Fitting a nanobody to a Sphingomonas toxin

A lone phenylalanine sits among the leucines and glutamates of a site formed by helices and strands. The site belongs to our target, a RelE/ParE family toxin from a type II toxin-antitoxin system of Sphingomonas.

Target sequence: MRAELSAAALRDLEAIERYWVPRDPDLYRDLTRALENTFEFLLDRPSAGSIVEKSSVRKWRIGRTPFLLFYRTKPDLLFVTRIRHQHQNWRRHN

Starting nanobody: QVQLQESGGGLVQAGDSLRLSCAASGRTSSISFMGWFRQAPGKEREFVAASSTVTAYGDSVKGRFTISRNNAKNTVYLQMNSLKPEDTAVYYCVAGPSYFYGTLQRAEGYKYWGQGTQVTVSS

Folding the sequences together gives this model.
Amino acid sequence: MRAELSAAALRDLEAIERYWVPRDPDLYRDLTRALENTFEFLLDRPSAGSIVEKSSVRKWRIGRTPFLLFYRTKPDLLFVTRIRHQHQNWRRHN
Amino acid sequence: QVQLQESGGGLVQAGDSLRLSCAASGRTSSISFMGWFRQAPGKEREFVAASSTVTAYGDSVKGRFTISRNNAKNTVYLQMNSLKPEDTAVYYCVAGPSYFYGTLQRAEGYKYWGQGTQVTVSS
């Protein structure tokens, strides 16, 4: 199984870096370290994330950070759709 | 301290496929992401694809190009299908550490660059 970042998830990561590095660089460093562990875990357990309402999207908290990983699963593919802070209104972008 | 060697470029017709390869040597333990940028004449460098535990693609190549990696050989591949004249560029292999997630699609996120391989797509 492989993981792939969407264009939107790439832009989310860039925006997170731009916003948080000047404000809380330790938070950003924690996020990047936790992302590696999160992908290792989810590639082994792709159904571990909670289903977002009645959709095909799952969510998973990235380690002990306040960030959520949103993803879909396909045969042999974990597709990351968004990466958002838990206090953002991530539902309004649906 | 890390050397990147591209291969597989050439001249093809629109609609053709090519496969690029890039082998890393030297102190490869310091790299996590490997990938590709390209630069057409008179244009800025453009993100094409990157691979580590995850993959990512530039918007202009999504669905046509596929990145893959052989970690045992420290080699990354770029399968380019349905090539267009707009894909004509020098393709650079790039490499960097994993903490660059926020700069993955930007050139400054990559410490190591190959010399490039020319891809020319005729109409």

All structures and outcomes here are computed predictions, untested by experiment. Each round alters the working design, the best nanobody so far. Substituted residues are always the binder's and their contact partners the target's, numbered sequentially along each chain.

1. Problem: Valine goes in place of Thr55 (CDR2), phenylalanine in place of Tyr99 and tryptophan in place of Tyr101 (both CDR3). Thr55 pairs backbones with target Ala3 and Leu5, Tyr99 grazes Tyr28 and Thr32, and Tyr101 contacts Leu13, Thr32, Leu35 and Glu36. What affinity change is expected? Solution: An increase, and all three carry forward. Val55 keeps the pairing and touches target Glu4, while Phe99 stays peripheral. Trp101 reaches Phe39 and hydrogen-bonds to Thr32's backbone, perhaps filling this hydrophobic patch better.

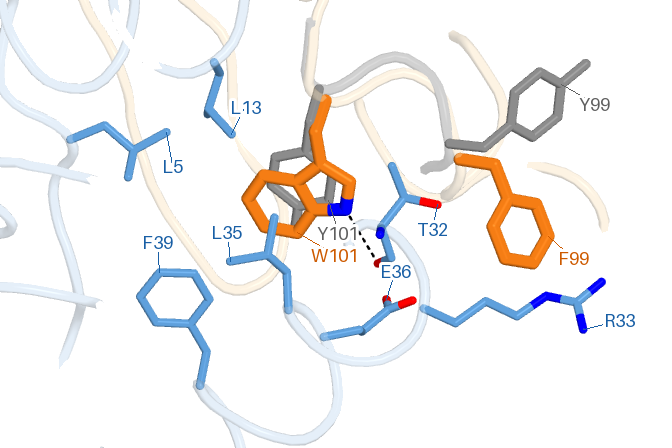
Tryptophan in place of Tyr101 and phenylalanine in place of Tyr99 (old gray, new orange), with target Thr32, Leu35 and Phe39 (blue). The close-ups each come from a single predicted structure, whose polar contacts are dashed; the discussion ignores those that don't recur across predictions.

2. Problem: Arginine goes in place of Ser32 (CDR1), which grazes target Glu36, and tyrosine in place of Gly102 (CDR3), whose backbone hydrogen-bonds to Tyr28. Is this worth synthesizing for tighter binding? Solution: No, predicted binding is much weaker. Arg32 finds no steady partner. Tyr102 lies against target Glu17 and Tyr28 without the backbone bond, suggesting that its bulk displaces the loop.

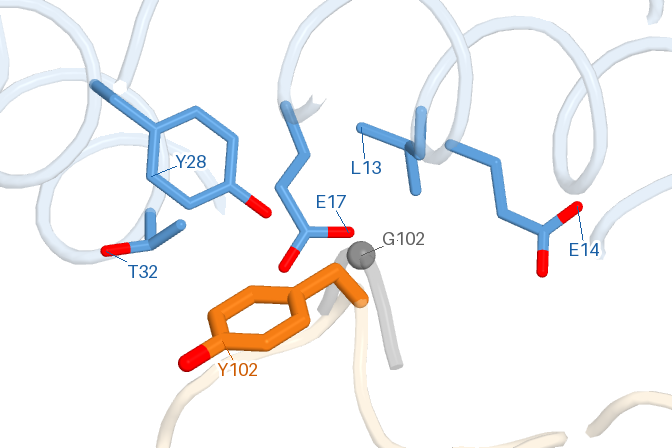
Tyrosine in place of Gly102, near target Glu17 and Tyr28.

3. Problem: Alanine goes in place of Val54, which touches target Ala3, Leu5 and Phe39, and arginine in place of Gln105, which touches Leu10 and hydrogen-bonds to Glu14. True or false: predicted binding weakens. Solution: False; it tightens, and this becomes the working design. Ala54 retains Ala3 and Phe39. Arg105 keeps Leu10 and forms a salt bridge with Glu14, a plausible source of the gain.

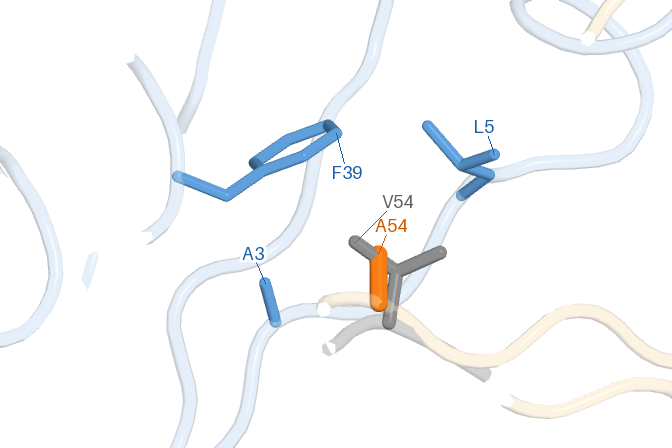
Alanine in place of Val54, beside target Ala3, Leu5 and Phe39.

4. Problem: Tyrosine goes in place of Ser32, arginine in place of Thr53 and tyrosine in place of Ala54. Ser32 grazes target Glu36, and the other two touch Phe39. How should affinity change? Solution: A large decrease is predicted. Arg53 forms salt bridges with target Glu36 and Glu40, but binder Trp101 loses its Thr32 bond and some packing. The added bulk may dislodge it.

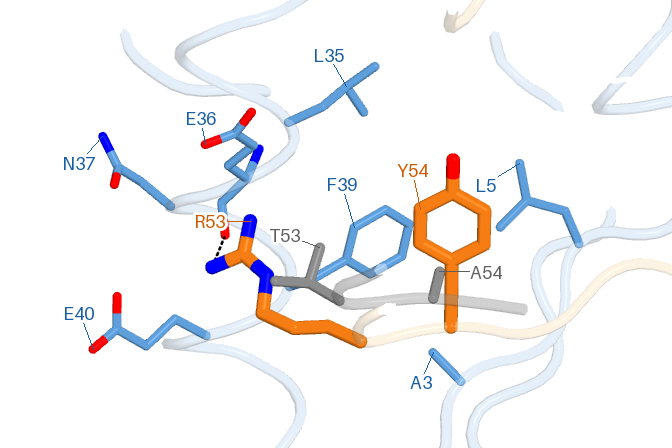
Arginine in place of Thr53 and tyrosine in place of Ala54, near target Glu36, Phe39 and Glu40.

5. Problem: Alanine goes in place of Thr53, serine in place of Gly102 and lysine in place of Arg105. The originals engage target Phe39, Tyr28 and Glu14, respectively. Is this worth making? Solution: No, modelled binding is far weaker. Lys105 lacks the salt bridge, Ser102 bonds to Glu17 instead of Tyr28, and binder Trp101 leaves target Thr32, suggesting a shifted CDR3.

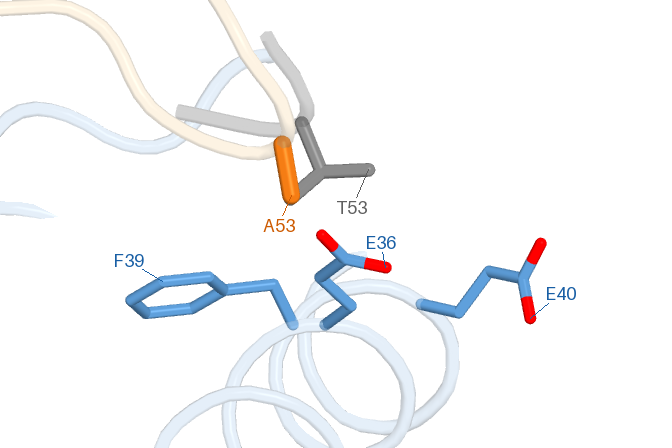
Alanine in place of Thr53, beside target Glu36 and Phe39.

6. Problem: Threonine goes in place of Val55, alanine in place of Thr103 and isoleucine in place of Arg105. Val55 lies along the target strand, Thr103 grazes Glu17 and Arg105 pairs with Glu14. True or false: predicted binding weakens. Solution: True. Thr55 keeps the backbone pairing but loses Glu4, and uncharged Ile105 cannot form a salt bridge. Either loss could matter.

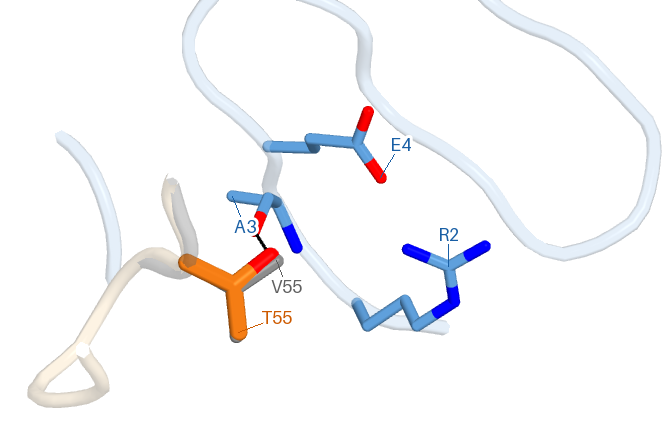
Threonine in place of Val55, beside target Ala3 and Glu4.

7. Problem: Threonine goes in place of Phe33 (CDR1), which has no steady partner, and methionine in place of Phe99, which grazes target Thr32. What affinity change is expected? Solution: None to speak of, so the working design stays. Both new residues remain peripheral, which probably explains the tolerance.

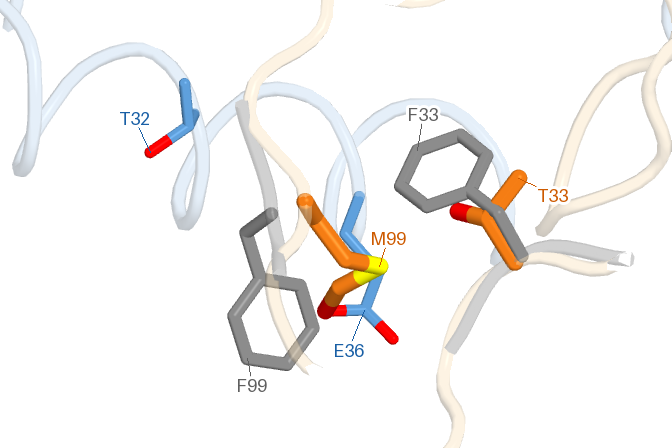
Methionine in place of Phe99 and threonine in place of Phe33, with target Thr32 and Glu36.

8. Problem: Tyrosine goes in place of Ser52, asparagine in place of Tyr57 and arginine in place of Gly102. Ser52 lacks a lasting contact, Tyr57 touches target Glu4 and Gly102 bonds to Tyr28. Does this merit synthesis? Solution: No, predicted binding is far worse. The nanobody finds no reliable placement, so contacts cannot explain the result.

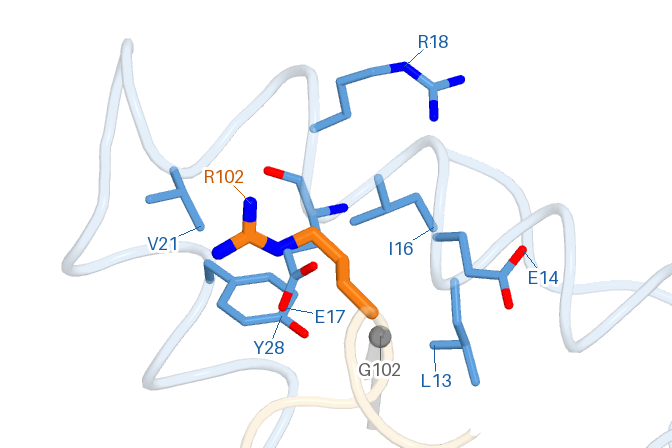
Arginine in place of Gly102, overlaid on the working design's pose near target Glu17 and Tyr28.

9. Problem: Phenylalanine goes in place of Val55, tyrosine in place of Asp59 and lysine in place of Trp101. Val55 pairs with the target strand, Asp59 grazes Ala7 and Trp101 fills the hydrophobic patch. True or false: predicted binding weakens. Solution: True, and greatly. No dependable complex emerges, though burying lysine's charge among leucines would plausibly be costly.

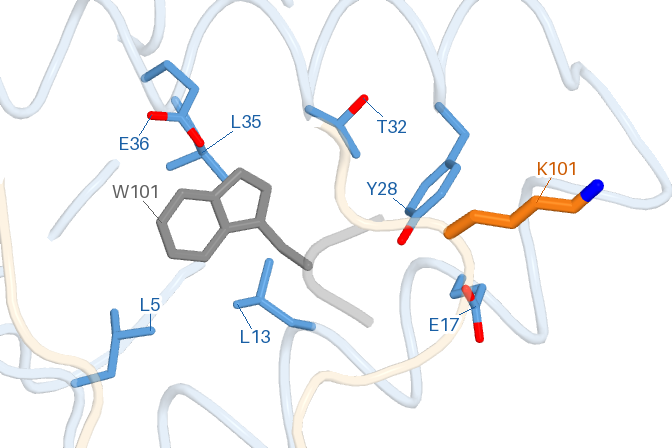
Lysine in place of Trp101, overlaid on the working design's pose near target Leu13 and Leu35.

10. Problem: Tryptophan goes in place of Phe33, which lacks a steady partner, and serine in place of Leu104, which rests on target Leu10. How should affinity change? Solution: A large decrease is predicted. Trp33 only brushes Leu5, Ser104 scarcely reaches Leu10, and binder Trp101 loses its Thr32 bond. Lost hydrophobic packing probably contributes.

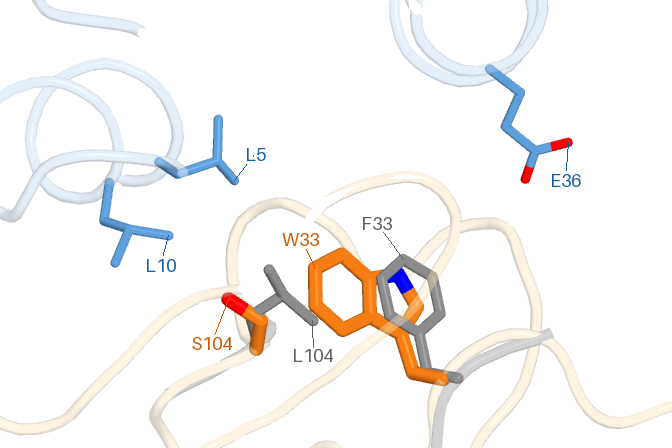
Serine in place of Leu104 and tryptophan in place of Phe33, with target Leu5 and Leu10.

11. Problem: Valine goes in place of Thr53, which touches target Phe39, and tyrosine in place of Thr103, which grazes Glu17. Is this worth synthesizing? Solution: Probably not; predicted binding is about unchanged, and neither is kept. Val53, similar in size to threonine, retains Phe39. Tyr103 hydrogen-bonds to Glu17 without evident benefit.

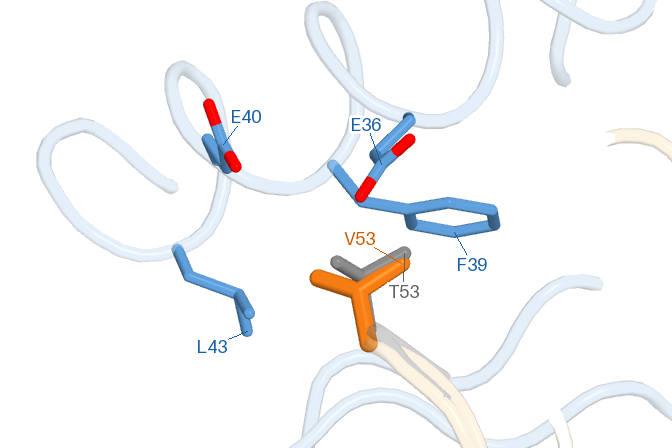
Valine in place of Thr53, beside target Glu36 and Phe39.

12. Problem: Asparagine goes in place of Thr53, methionine in place of Gly102 and histidine in place of Thr103. The originals meet target Phe39, Tyr28 and, faintly, Glu17. True or false: predicted binding weakens. Solution: True, by a wide margin. Met102 gains packing, including on target Leu13, but loses the backbone bond. Binder Trp101 leaves Leu13 and Thr32, so methionine may compete for its space.

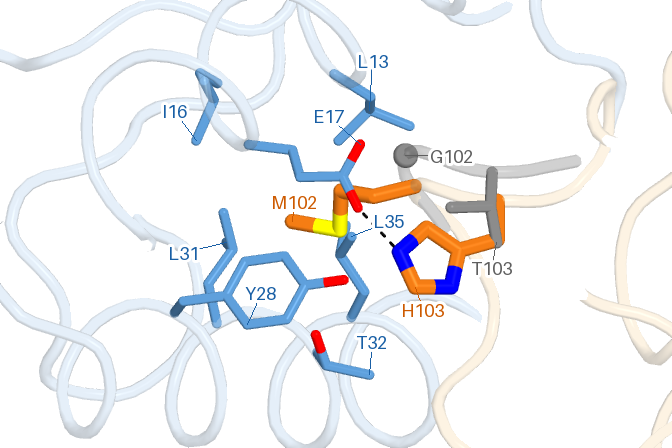
Methionine in place of Gly102 and histidine in place of Thr103, near target Leu13, Glu17 and Tyr28.

13. Problem: Arginine goes in place of Thr53, next to target Phe39, and asparagine in place of Trp101, which covers the hydrophobic patch. What affinity change is expected? Solution: A decrease. Arg53 forms a salt bridge with Glu40 and Asn101 hydrogen-bonds to Tyr28, but these apparently cannot replace the ring's broad packing.

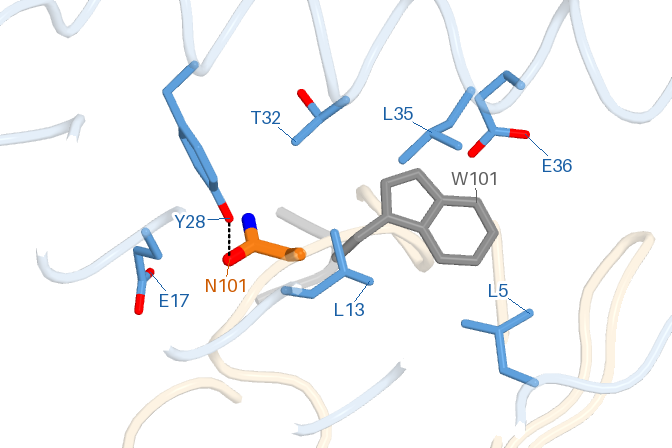
Asparagine in place of Trp101, with target Leu13, Tyr28 and Leu35.

14. Problem: Glycine goes in place of Ser52, asparagine in place of Phe100 and alanine in place of Thr103. Ser52 has no steady partner, while the others graze target Tyr28 and Glu17, respectively. Is this worth making? Solution: Yes, predicted binding is tighter, and all three carry forward. Asn100 hydrogen-bonds to both Glu17 and Tyr28. Its amide probably suits this polar edge, although its effect is not isolated.

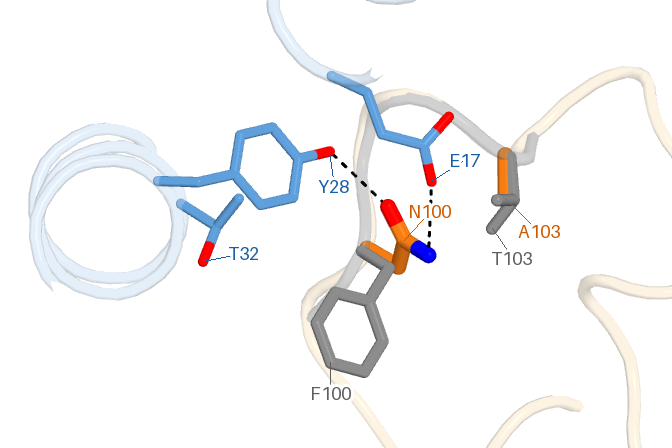
Asparagine in place of Phe100 and alanine in place of Thr103, near target Glu17 and Tyr28.

15. Problem: Aspartate goes in place of Asn100, bonded to target Glu17 and Tyr28, and leucine in place of Arg105, paired with Glu14. True or false: predicted binding weakens. Solution: True. Asp100 keeps the Tyr28 bond but brings negative charge near Glu17, and Leu105 forfeits the salt bridge. Both probably suit this acidic helix poorly.

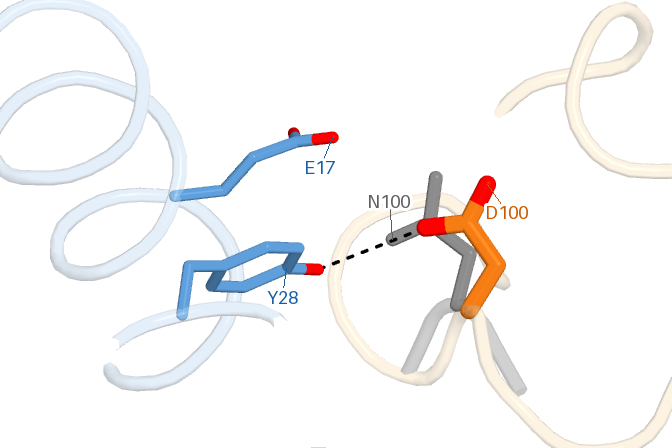
Aspartate in place of Asn100, beside target Glu17 and Tyr28.

16. Problem: Valine goes in place of Asn100, tyrosine in place of Trp101 and arginine in place of Ala103. Asn100 bonds to target Glu17 and Tyr28, Trp101 covers the hydrophobic patch and Ala103 grazes Glu17. How should affinity change? Solution: Little change is predicted, so the working design stands. Val100 loses both bonds, while Tyr101 keeps most of the packing. Arg103's new salt bridge with Glu17 may compensate.

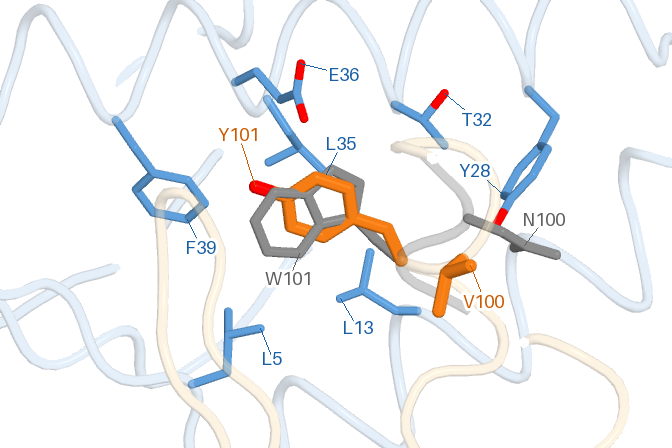
Tyrosine in place of Trp101 and valine in place of Asn100, with target Tyr28, Leu35 and Phe39.

17. Problem: Leucine goes in place of Phe99, now against target Thr32 and Glu36, and phenylalanine in place of Trp101, on the hydrophobic patch. Does this merit synthesis? Solution: Probably not; modelled binding is roughly equal, and neither is kept. Leu99 touches Thr32, Arg33 and Glu36. Phe101 still covers Leu13, Thr32, Leu35 and Phe39, suggesting that a smaller aromatic ring can serve.

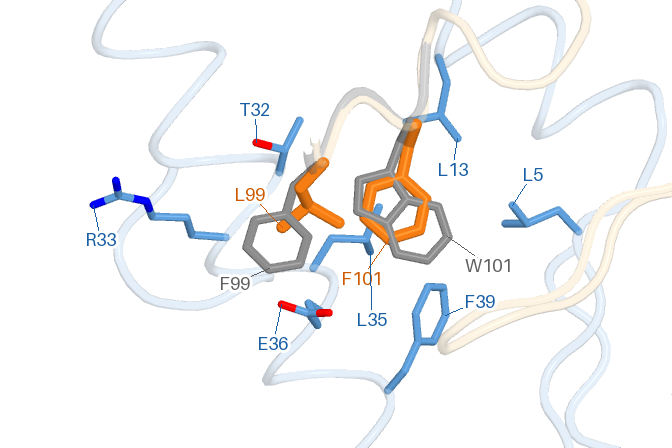
Phenylalanine in place of Trp101 and leucine in place of Phe99, near target Thr32, Leu35 and Phe39.

18. Problem: Tryptophan goes in place of Ala54, which touches target Ala3 and Phe39, and valine in place of Trp101, on the adjoining patch. True or false: predicted binding weakens. Solution: True. Val101 reaches only Leu13 and Thr32. Trp54 picks up Leu5 and Leu35, but a ring supplied from CDR2 seems an inadequate replacement.

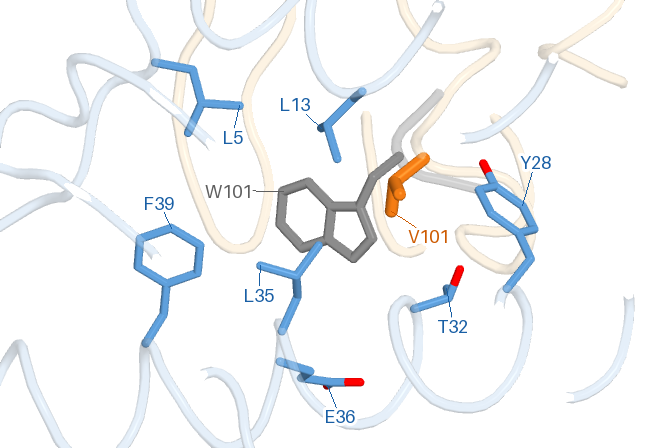
Valine in place of Trp101, with target Leu13, Thr32 and Phe39.

19. Problem: Phenylalanine goes in place of Tyr57, glycine in place of Asn100 and leucine in place of Gly102. Tyr57 touches target Glu4, and the others bond to Tyr28. What affinity change is expected? Solution: A large decrease. Phe57 keeps Glu4, but Gly100 has no steady partner and Leu102 trades the backbone bond for packing. The lost hydrogen bonds are a likely cause.

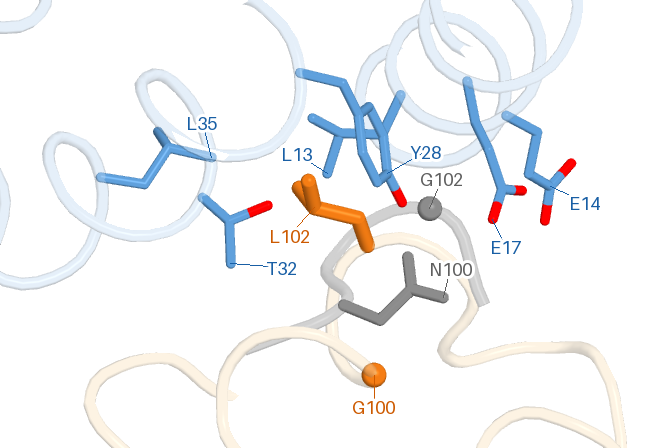
Leucine in place of Gly102 and glycine in place of Asn100, near target Leu13, Glu17 and Tyr28.

The best design comes from round 14 and is predicted to bind far better than the start. It carries Gly52, Ala54, Val55, Phe99, Asn100, Trp101, Ala103 and Arg105.

Final sequence: QVQLQESGGGLVQAGDSLRLSCAASGRTSSISFMGWFRQAPGKEREFVAASGTAVAYGDSVKGRFTISRNNAKNTVYLQMNSLKPEDTAVYYCVAGPSFNWGALRRAEGYKYWGQGTQVTVSS

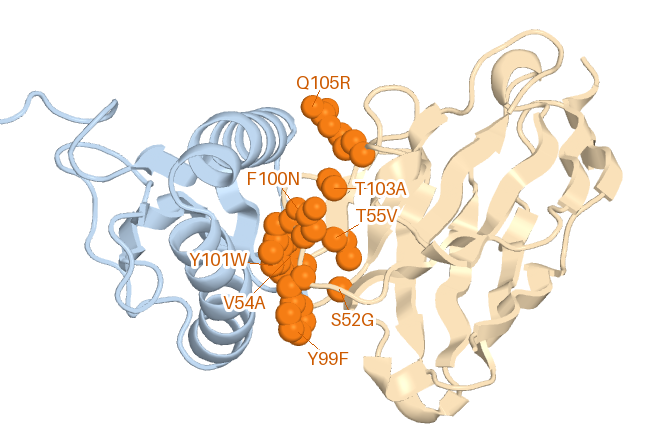
The final complex, target pale blue and binder pale orange, with side chains that differ from the start as orange spheres.

The predictions favor an aromatic ring at binder position 101, against target Leu13, Thr32, Leu35 and Phe39. In CDR2, they favor compact residues at 53 and 54, and Val55 pairing backbones with the target strand. In CDR3, they favor Leu104 on target Leu10, a neutral amide at 100 for Glu17 and Tyr28, and arginines at 105 and 106 for Glu14 and Glu17.

They also favor keeping binder Gly102, since every variant replacing it fares far worse. They disfavor nonaromatic residues at 101, negative charge beside target Glu17, and added bulk that unseats the ring at 101. Because the substitutions come in groups, each preference remains an inference.